Researcher: The target is an iron-containing alcohol dehydrogenase from Duncaniella, possibly just one domain: MLSYTPHGLSNAILLPSVMKFNRSANLRKYAEVTIACGAPVGKDDNETAQNGVDFICELSKTVGIPQKLSDLNIPQNAVDGMAKAAMEVQRLLKNNPREVTEQDARDIYNSLY

The starting design is a three-helix minibinder: MSELERFIKALELLAKYVDDPVVAYLAKNAADFLKEILEGGGEEGFPRALKEAVSSAYEEDAQ

Backbone model:
């Protein structure tokens, strides 16, 4: 059985979790983007970067994006397959600001259940 | 500016300026999806179109 999910919708659901995973490894850039987006500037890059993640999360909720993969009726037992598939995108993963293991991918997907 | 337009703009800025390839990819695809829905039905139609996209998300692959 295959789950079908529009690429952009599932990516919108997943995006804040990946930002949370990467934020501390790239604080300066996240803070810069936060400021460019017009989100609150904190007292340092750490707080500003967190404000940017929170800003994305709040906008996602406000416009009505589902907050969980279960809201798309994707069963949690699909996580293992999704994590394995995510590890195949090595061109993107090798340039991620922190290492991403298959377990990290599972943890990120599981956080959305 | 509406909250939807604010979200799309934020996603576009994130995709353009963050040097995190995974985040940029996710943000670009999310922005493209939202813009496509917005173009199809405008701001008034967006909540309904989004709800329809959510309802159809668990369709089996046709093949």
């Amino acid at each position: 059985m295959l789950s079908y999910t529009p690429h952009g919708l599932s990516n919108a659901i997943l995006l804040p979790s990946v930002m949370k995973f990467n934020r501390s490894a790239n604080l300066r850039k996240y803070a810069e983007v936060t400021i460019a987006c017009g989100a609150p500037v904190g007292k340092d890059d750490n707080e500003t970067a967190q404000n940017g993640v929170d800003f994305i999360c709040e906008l996602s909720k406000t416009v009505g994006i589902p907050q969980k993969l279960s809201d798309l009726n994707i069963p949690q037992n699909a996580v293992d397959g999704m994590a394995k598939a995510a590890m195949e995108v090595q061109r993107l993963l090798k340039n991620n600001p922190r290492e991403v293991t298959e377990q990290d991918a599972r943890d990120i997907y599981n956080s959305l259940y | 500016m509406s909250e939807l337009e604010r979200f799309i703009k934020a996603l576009e800025l994130l995709a353009k300026y963050v040097d995190d390839p995974v985040v940029a990819y996710l943000a670009k695809n999310a922005a493209d999806f939202l813009k496509e829905i917005l173009e199809g039905g405008g701001e008034e139609g967006f909540p309904r179109a989004l709800k329809e996209a959510v309802s159809s998300a668990y369709e089996e692959d046709a093949q």

How does it sit?

Modeller: Binder helix 1 lays F7 against target L59, S60 and V63, and L14 against target L15, M19 and V33. In the following loop, D20 hydrogen-bonds to target N22 and Y30. Helix 2 runs from target L92 to G8, and helix 3 covers target G64 to P66 and L72. Every structure and binding outcome here is a prediction from a modelled interface, not a measurement.

Researcher: Each step alters the template, the best design so far. With binder replacement L26Q, how would affinity compare?

Modeller: Higher, as predicted, so Q26 enters the template. This helix 2 position keeps target N11, L15 and V18 but loses target L14. An amide may suit the polar N11 better than leucine does, though no hydrogen bond appears.

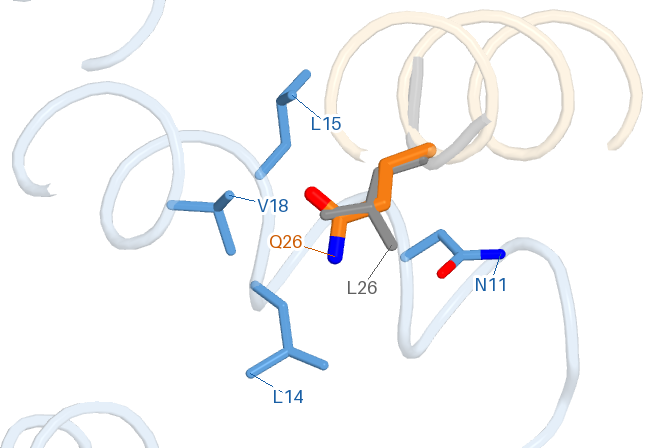
L26Q beside target N11, L14, L15 and V18, with the old side chain gray, the new orange and the target blue. In every panel, a dashed line is a polar contact in that particular model; only those that persist from model to model count as bonds in the text.

Researcher: Does V18P+E59D strengthen, weaken or preserve binding?

Modeller: Weakens, by this estimate. Binder position 18, ending helix 1, loses target Y30, while position 59 had little contact to lose. Binder D19 and D20 both lose hydrogen bonds to target N26, so proline may distort the loop.

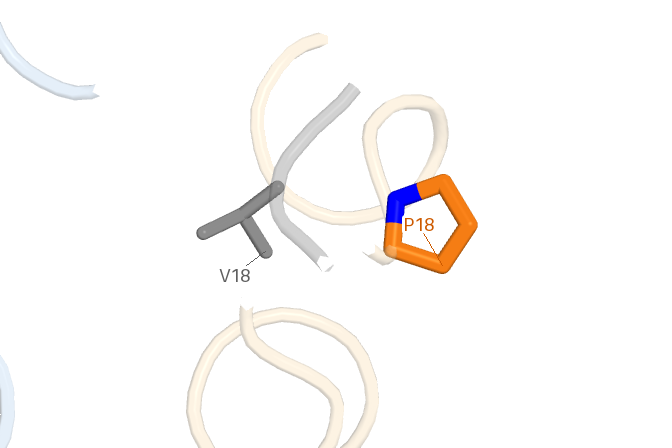
V18P, with the old binder laid onto the new pose and no target residue close enough to draw.

Researcher: Would D20E+Y58K make a stronger or weaker binder?

Modeller: Stronger in the prediction, and both are carried forward. E20 retains hydrogen bonds to target N22, N26 and Y30, and its longer chain adds packing against N22. On helix 3, K58 trades target I74 and P75 for L72, keeping N73. Either could be responsible.

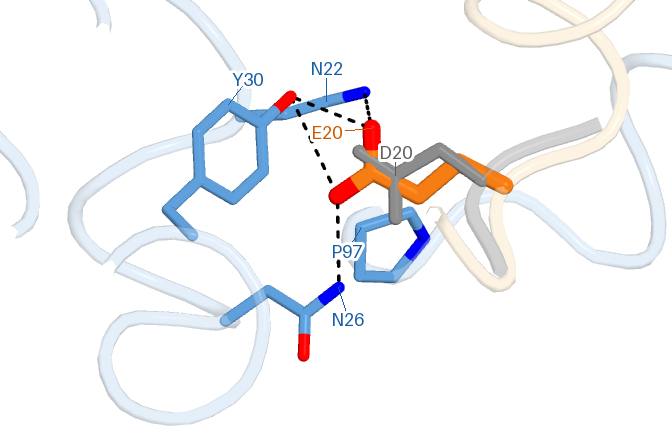
D20E with target N22, N26, Y30 and P97.

Researcher: Imagine the template with V22I+S55E. How does affinity compare?

Modeller: Predicted affinity is higher, and both join the template. Binder I22 keeps target L92 and L93 and also reaches N96, perhaps filling that largely nonpolar patch better. Position 55 has no lasting contact either way, but an indirect contribution remains possible.

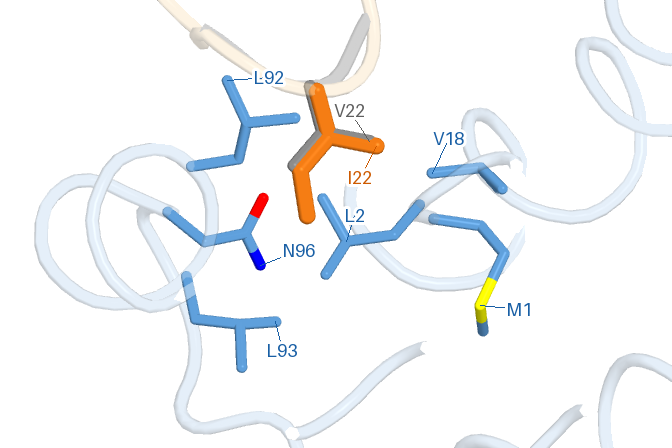
V22I near target L92, L93 and N96.

Researcher: What is your estimate for F7M+L50I?

Modeller: It is expected to weaken binding. M7 touches the same target residues as the phenylalanine, while I50, on helix 3, leaves target G64 and I65 for P66. That shift is the more visible suspect.

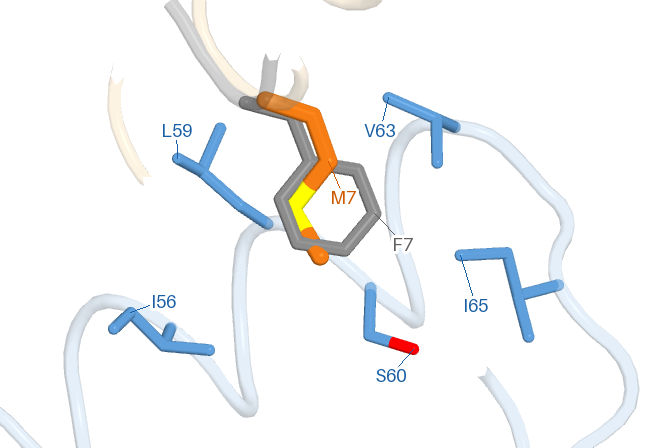
F7M against target L59, S60 and V63.

Researcher: Is A10D+F46H stronger or weaker?

Modeller: Weaker, the model predicts. Binder A10 only grazes target C37, F55, I56 and L59; aspartate presses against C37, bringing charge into nonpolar surroundings. H46 also loses phenylalanine's contact with target V63. Both changes plausibly cost hydrophobic burial.

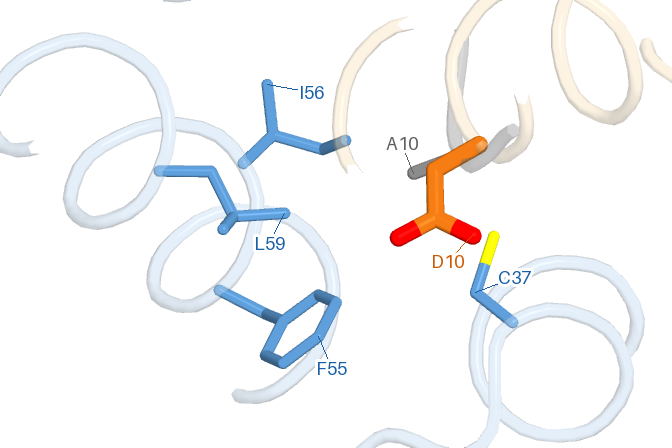
A10D near target C37, F55, I56 and L59.

Researcher: How would affinity compare with L50I alone?

Modeller: Lower, as computed. Isoleucine gives up target G64 and I65 and merely brushes P66, which binder V54 loses too. Branching nearer the backbone seems to fit poorly here, and could account for the F7M+L50I result.

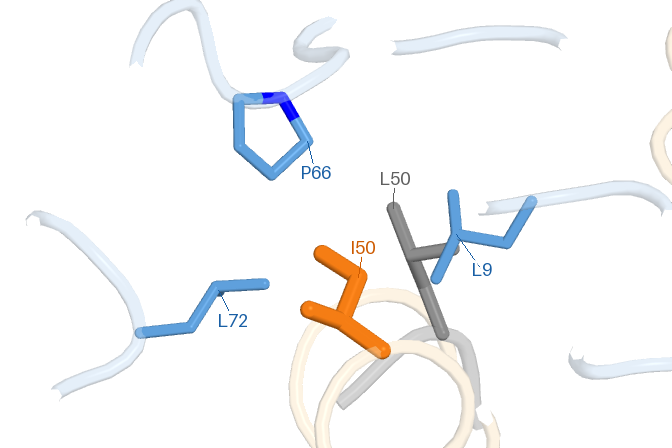
L50I near target L9, P66 and L72, with the old binder laid onto the new pose.

Researcher: Does E3M strengthen, weaken or preserve binding?

Modeller: Preserves it, by this estimate, so the template stands. Both side chains lie against target L59 and T62, suggesting that the charge matters little at this end of helix 1.

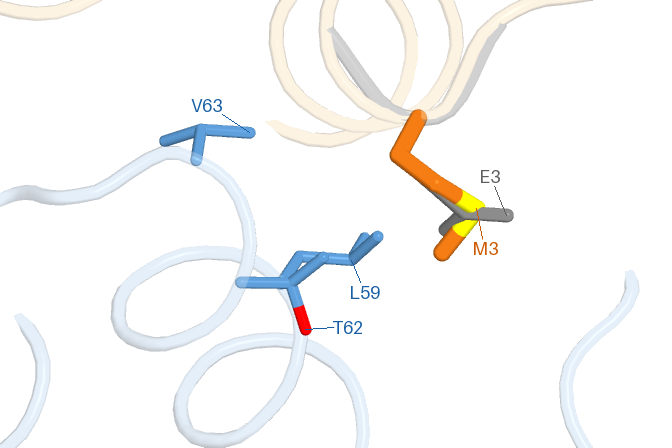
E3M beside target L59, T62 and V63.

Researcher: Would you call F7M+E20Y stronger or weaker?

Modeller: Much weaker, as modelled. Y20 shifts toward target A25 and R98 to V100, losing all of glutamate's hydrogen bonds. M7 exchanges target V63 for I56 and I65. The lost polar anchor looks the likelier cause.

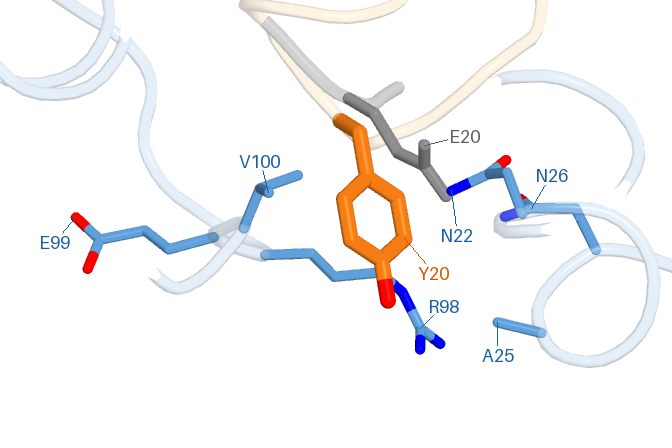
E20Y near target N22, N26 and R98 to V100, with the old binder laid onto the new pose.

Researcher: Imagine E20I+Q26F. Where would affinity fall relative to the template's?

Modeller: Far lower, in the prediction. I20 still touches target N22, Y30 and P97, but its side chain cannot hydrogen-bond. F26 regains target L14, while binder P21 and I22 lose target L92. Added hydrophobic bulk apparently fails to compensate.

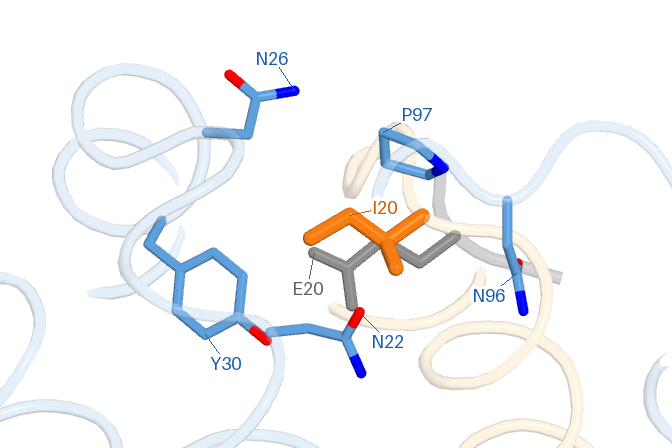
E20I with target N22, N26, Y30 and P97.

Researcher: Your best estimate for V18A+P21D?

Modeller: It greatly weakens predicted binding. Binder position 18 makes only faint contact before and after. D21, starting helix 2, leaves target L92 and N95 and hydrogen-bonds to N26 and Y30, while binder E20 loses its bonds to target N22 and N26. The neighboring acids may compete.

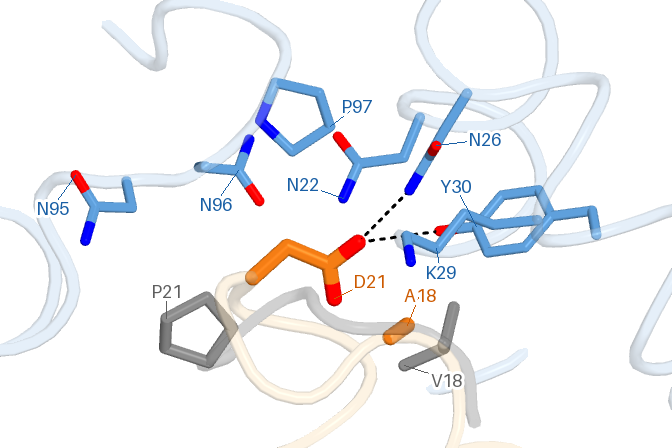
V18A+P21D near target N22, N26, Y30 and P97.

Researcher: Does I22F+Y25V give a stronger or weaker binder?

Modeller: Weaker, by prediction. F22 keeps target L93 and gains V18, but loses L92 and N96. The small V25 no longer reaches target L92, and binder P21 loses it as well. Uncovering that leucine probably hurts.

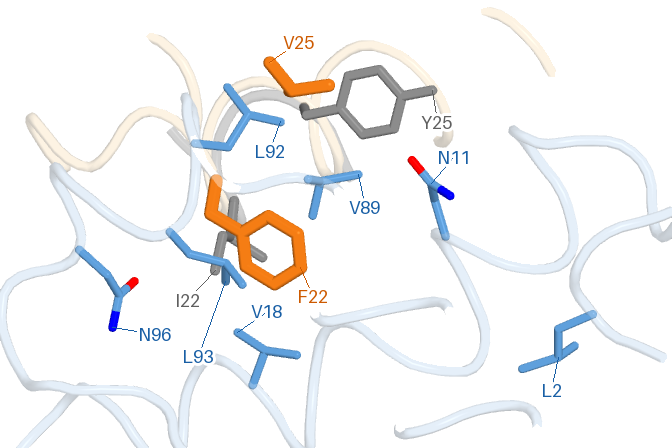
I22F+Y25V around target V18, L92 and L93.

Researcher: With only E20V, how would affinity compare?

Modeller: Lower, as predicted. Valine sits against target N22, N26 and P97, but the hydrogen bonds vanish. As a lone replacement, it is the clearest evidence that this pocket prefers a hydrogen-bond acceptor.

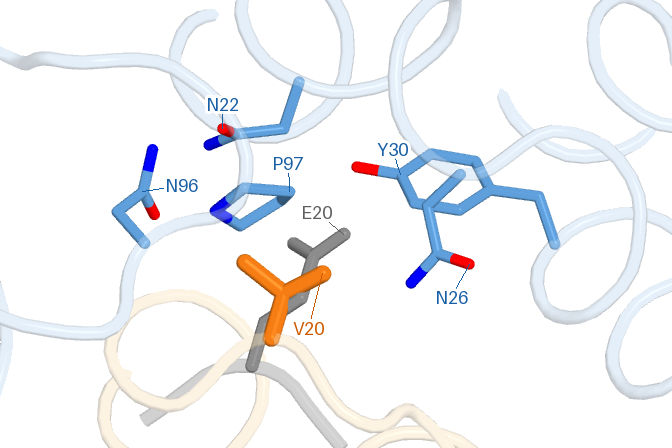
E20V with target N22, N26, Y30 and P97.

Researcher: Does V18I+D32N strengthen, weaken or preserve binding?

Modeller: Preserves it, by this estimate, and neither is kept. Binder I18 settles against target Y30, which valine only skimmed, with no evident benefit. Position 32, on helix 2, makes no persistent contact either way.

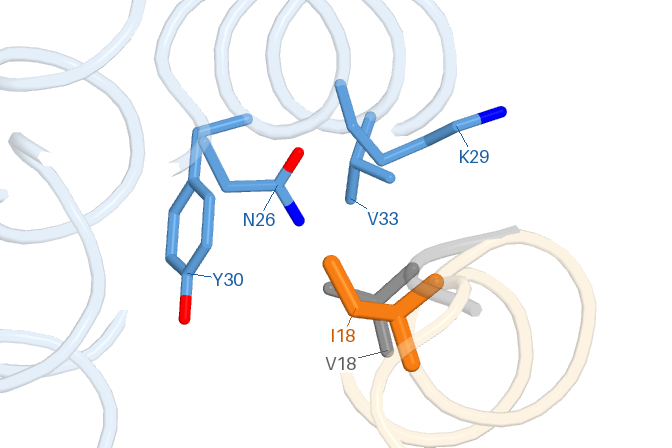
V18I near target K29, Y30 and V33.

Researcher: Is P21S+D61K stronger or weaker?

Modeller: Neither; predicted binding is comparable, and the template stays. S21 keeps target L92 and hydrogen-bonds to N95, so proline seems dispensable. K61, late in helix 3, firms up light contacts with target N73 and I74.

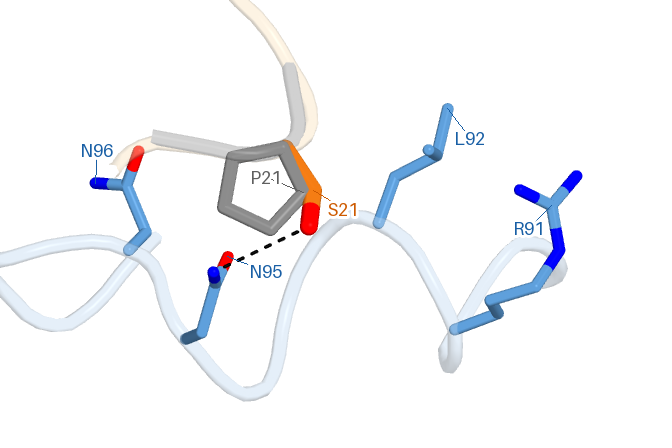
P21S beside target L92, N95 and N96.

Researcher: Imagine E20D+I22E. How would affinity compare?

Modeller: Far lower, as computed. The shorter D20 bonds to target N22 and Y30 but misses N26. Binder E22 abandons target L92, L93 and N96 for V18. Earlier templates accommodated aspartate at 20, so I suspect mainly the charge at the leucine patch.

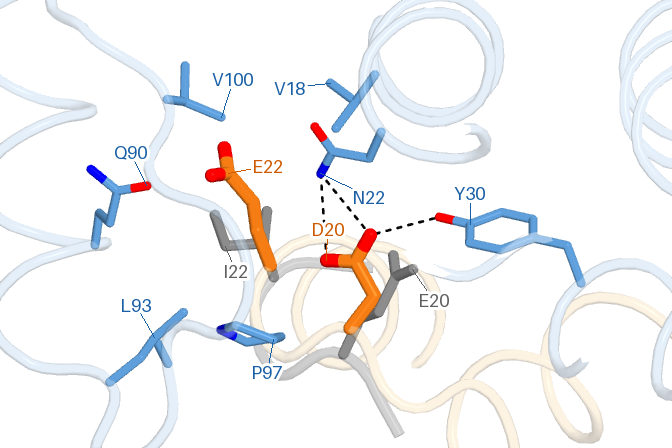
E20D+I22E near target V18, N22, Y30 and L93.

Researcher: What would you estimate for L14Q+K58M?

Modeller: Predicted binding weakens sharply. Binder Q14 holds target M19 but loses L15 and V33, whereas M58 keeps lysine's contacts with target L72 and N73. A polar amide in that hydrophobic cluster is the likelier problem.

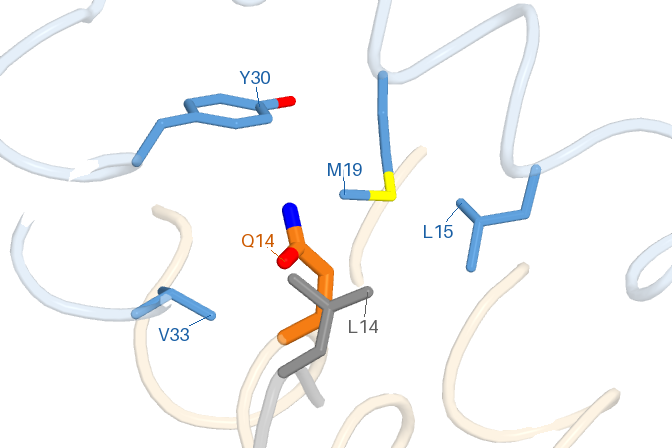
L14Q with target L15, M19, Y30 and V33.

Researcher: Would Y25L+A27Y be stronger or weaker?

Modeller: Much weaker, the model predicts. L25 loses target L92. Where alanine just grazed target L15, Y27 presses against L15, V18 and M19 and hydrogen-bonds to Y30. But binder L14 loses target L15, so the large ring may crowd existing packing.

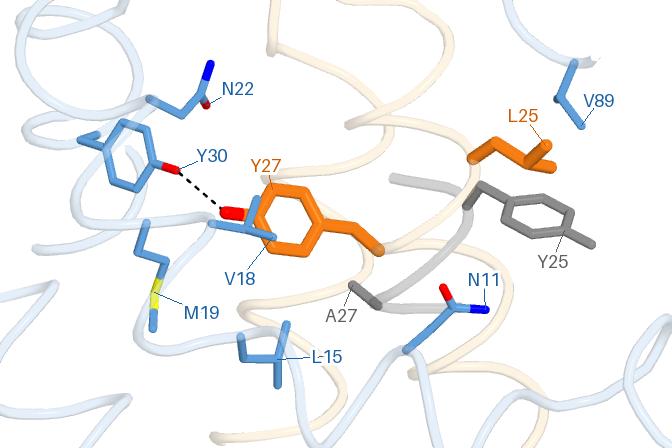
Y25L+A27Y near target L15, V18, M19 and Y30.

Researcher: Which design is best overall?

Modeller: The template carrying D20E+V22I+L26Q+S55E+Y58K, predicted to bind far better than the start through a confidently modelled interface: MSELERFIKALELLAKYVDEPIVAYQAKNAADFLKEILEGGGEEGFPRALKEAVESAKEEDAQ

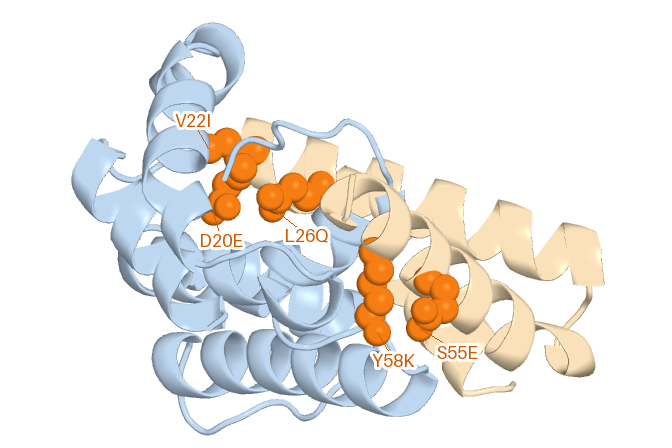
The final complex, target pale blue and binder pale orange, with side chains that differ from the start as orange spheres.

Researcher: What does this target want from a binder?

Modeller: The predictions favor a polar anchor amid well-fitted hydrophobic packing. The anchor is binder E20, accepting hydrogen bonds from target N22, N26 and Y30. Single replacements support it, along with glutamine over leucine at binder 26 and leucine over isoleucine at 50.

Paired replacements suggest, less firmly, keeping binder I22 and Y25 over target L92, L14 against target L15, M19 and V33, and F46 against target V63. Binder F7 is well packed but never varied alone, and positions 3, 32 and 61 appear tolerant.

The predictions disfavor nonpolar residues at binder 20. They also caution against acids at 10, 21 or 22, a polar residue at 14, proline at 18 and bulk at 27, where extra contacts seem to come at the expense of existing ones.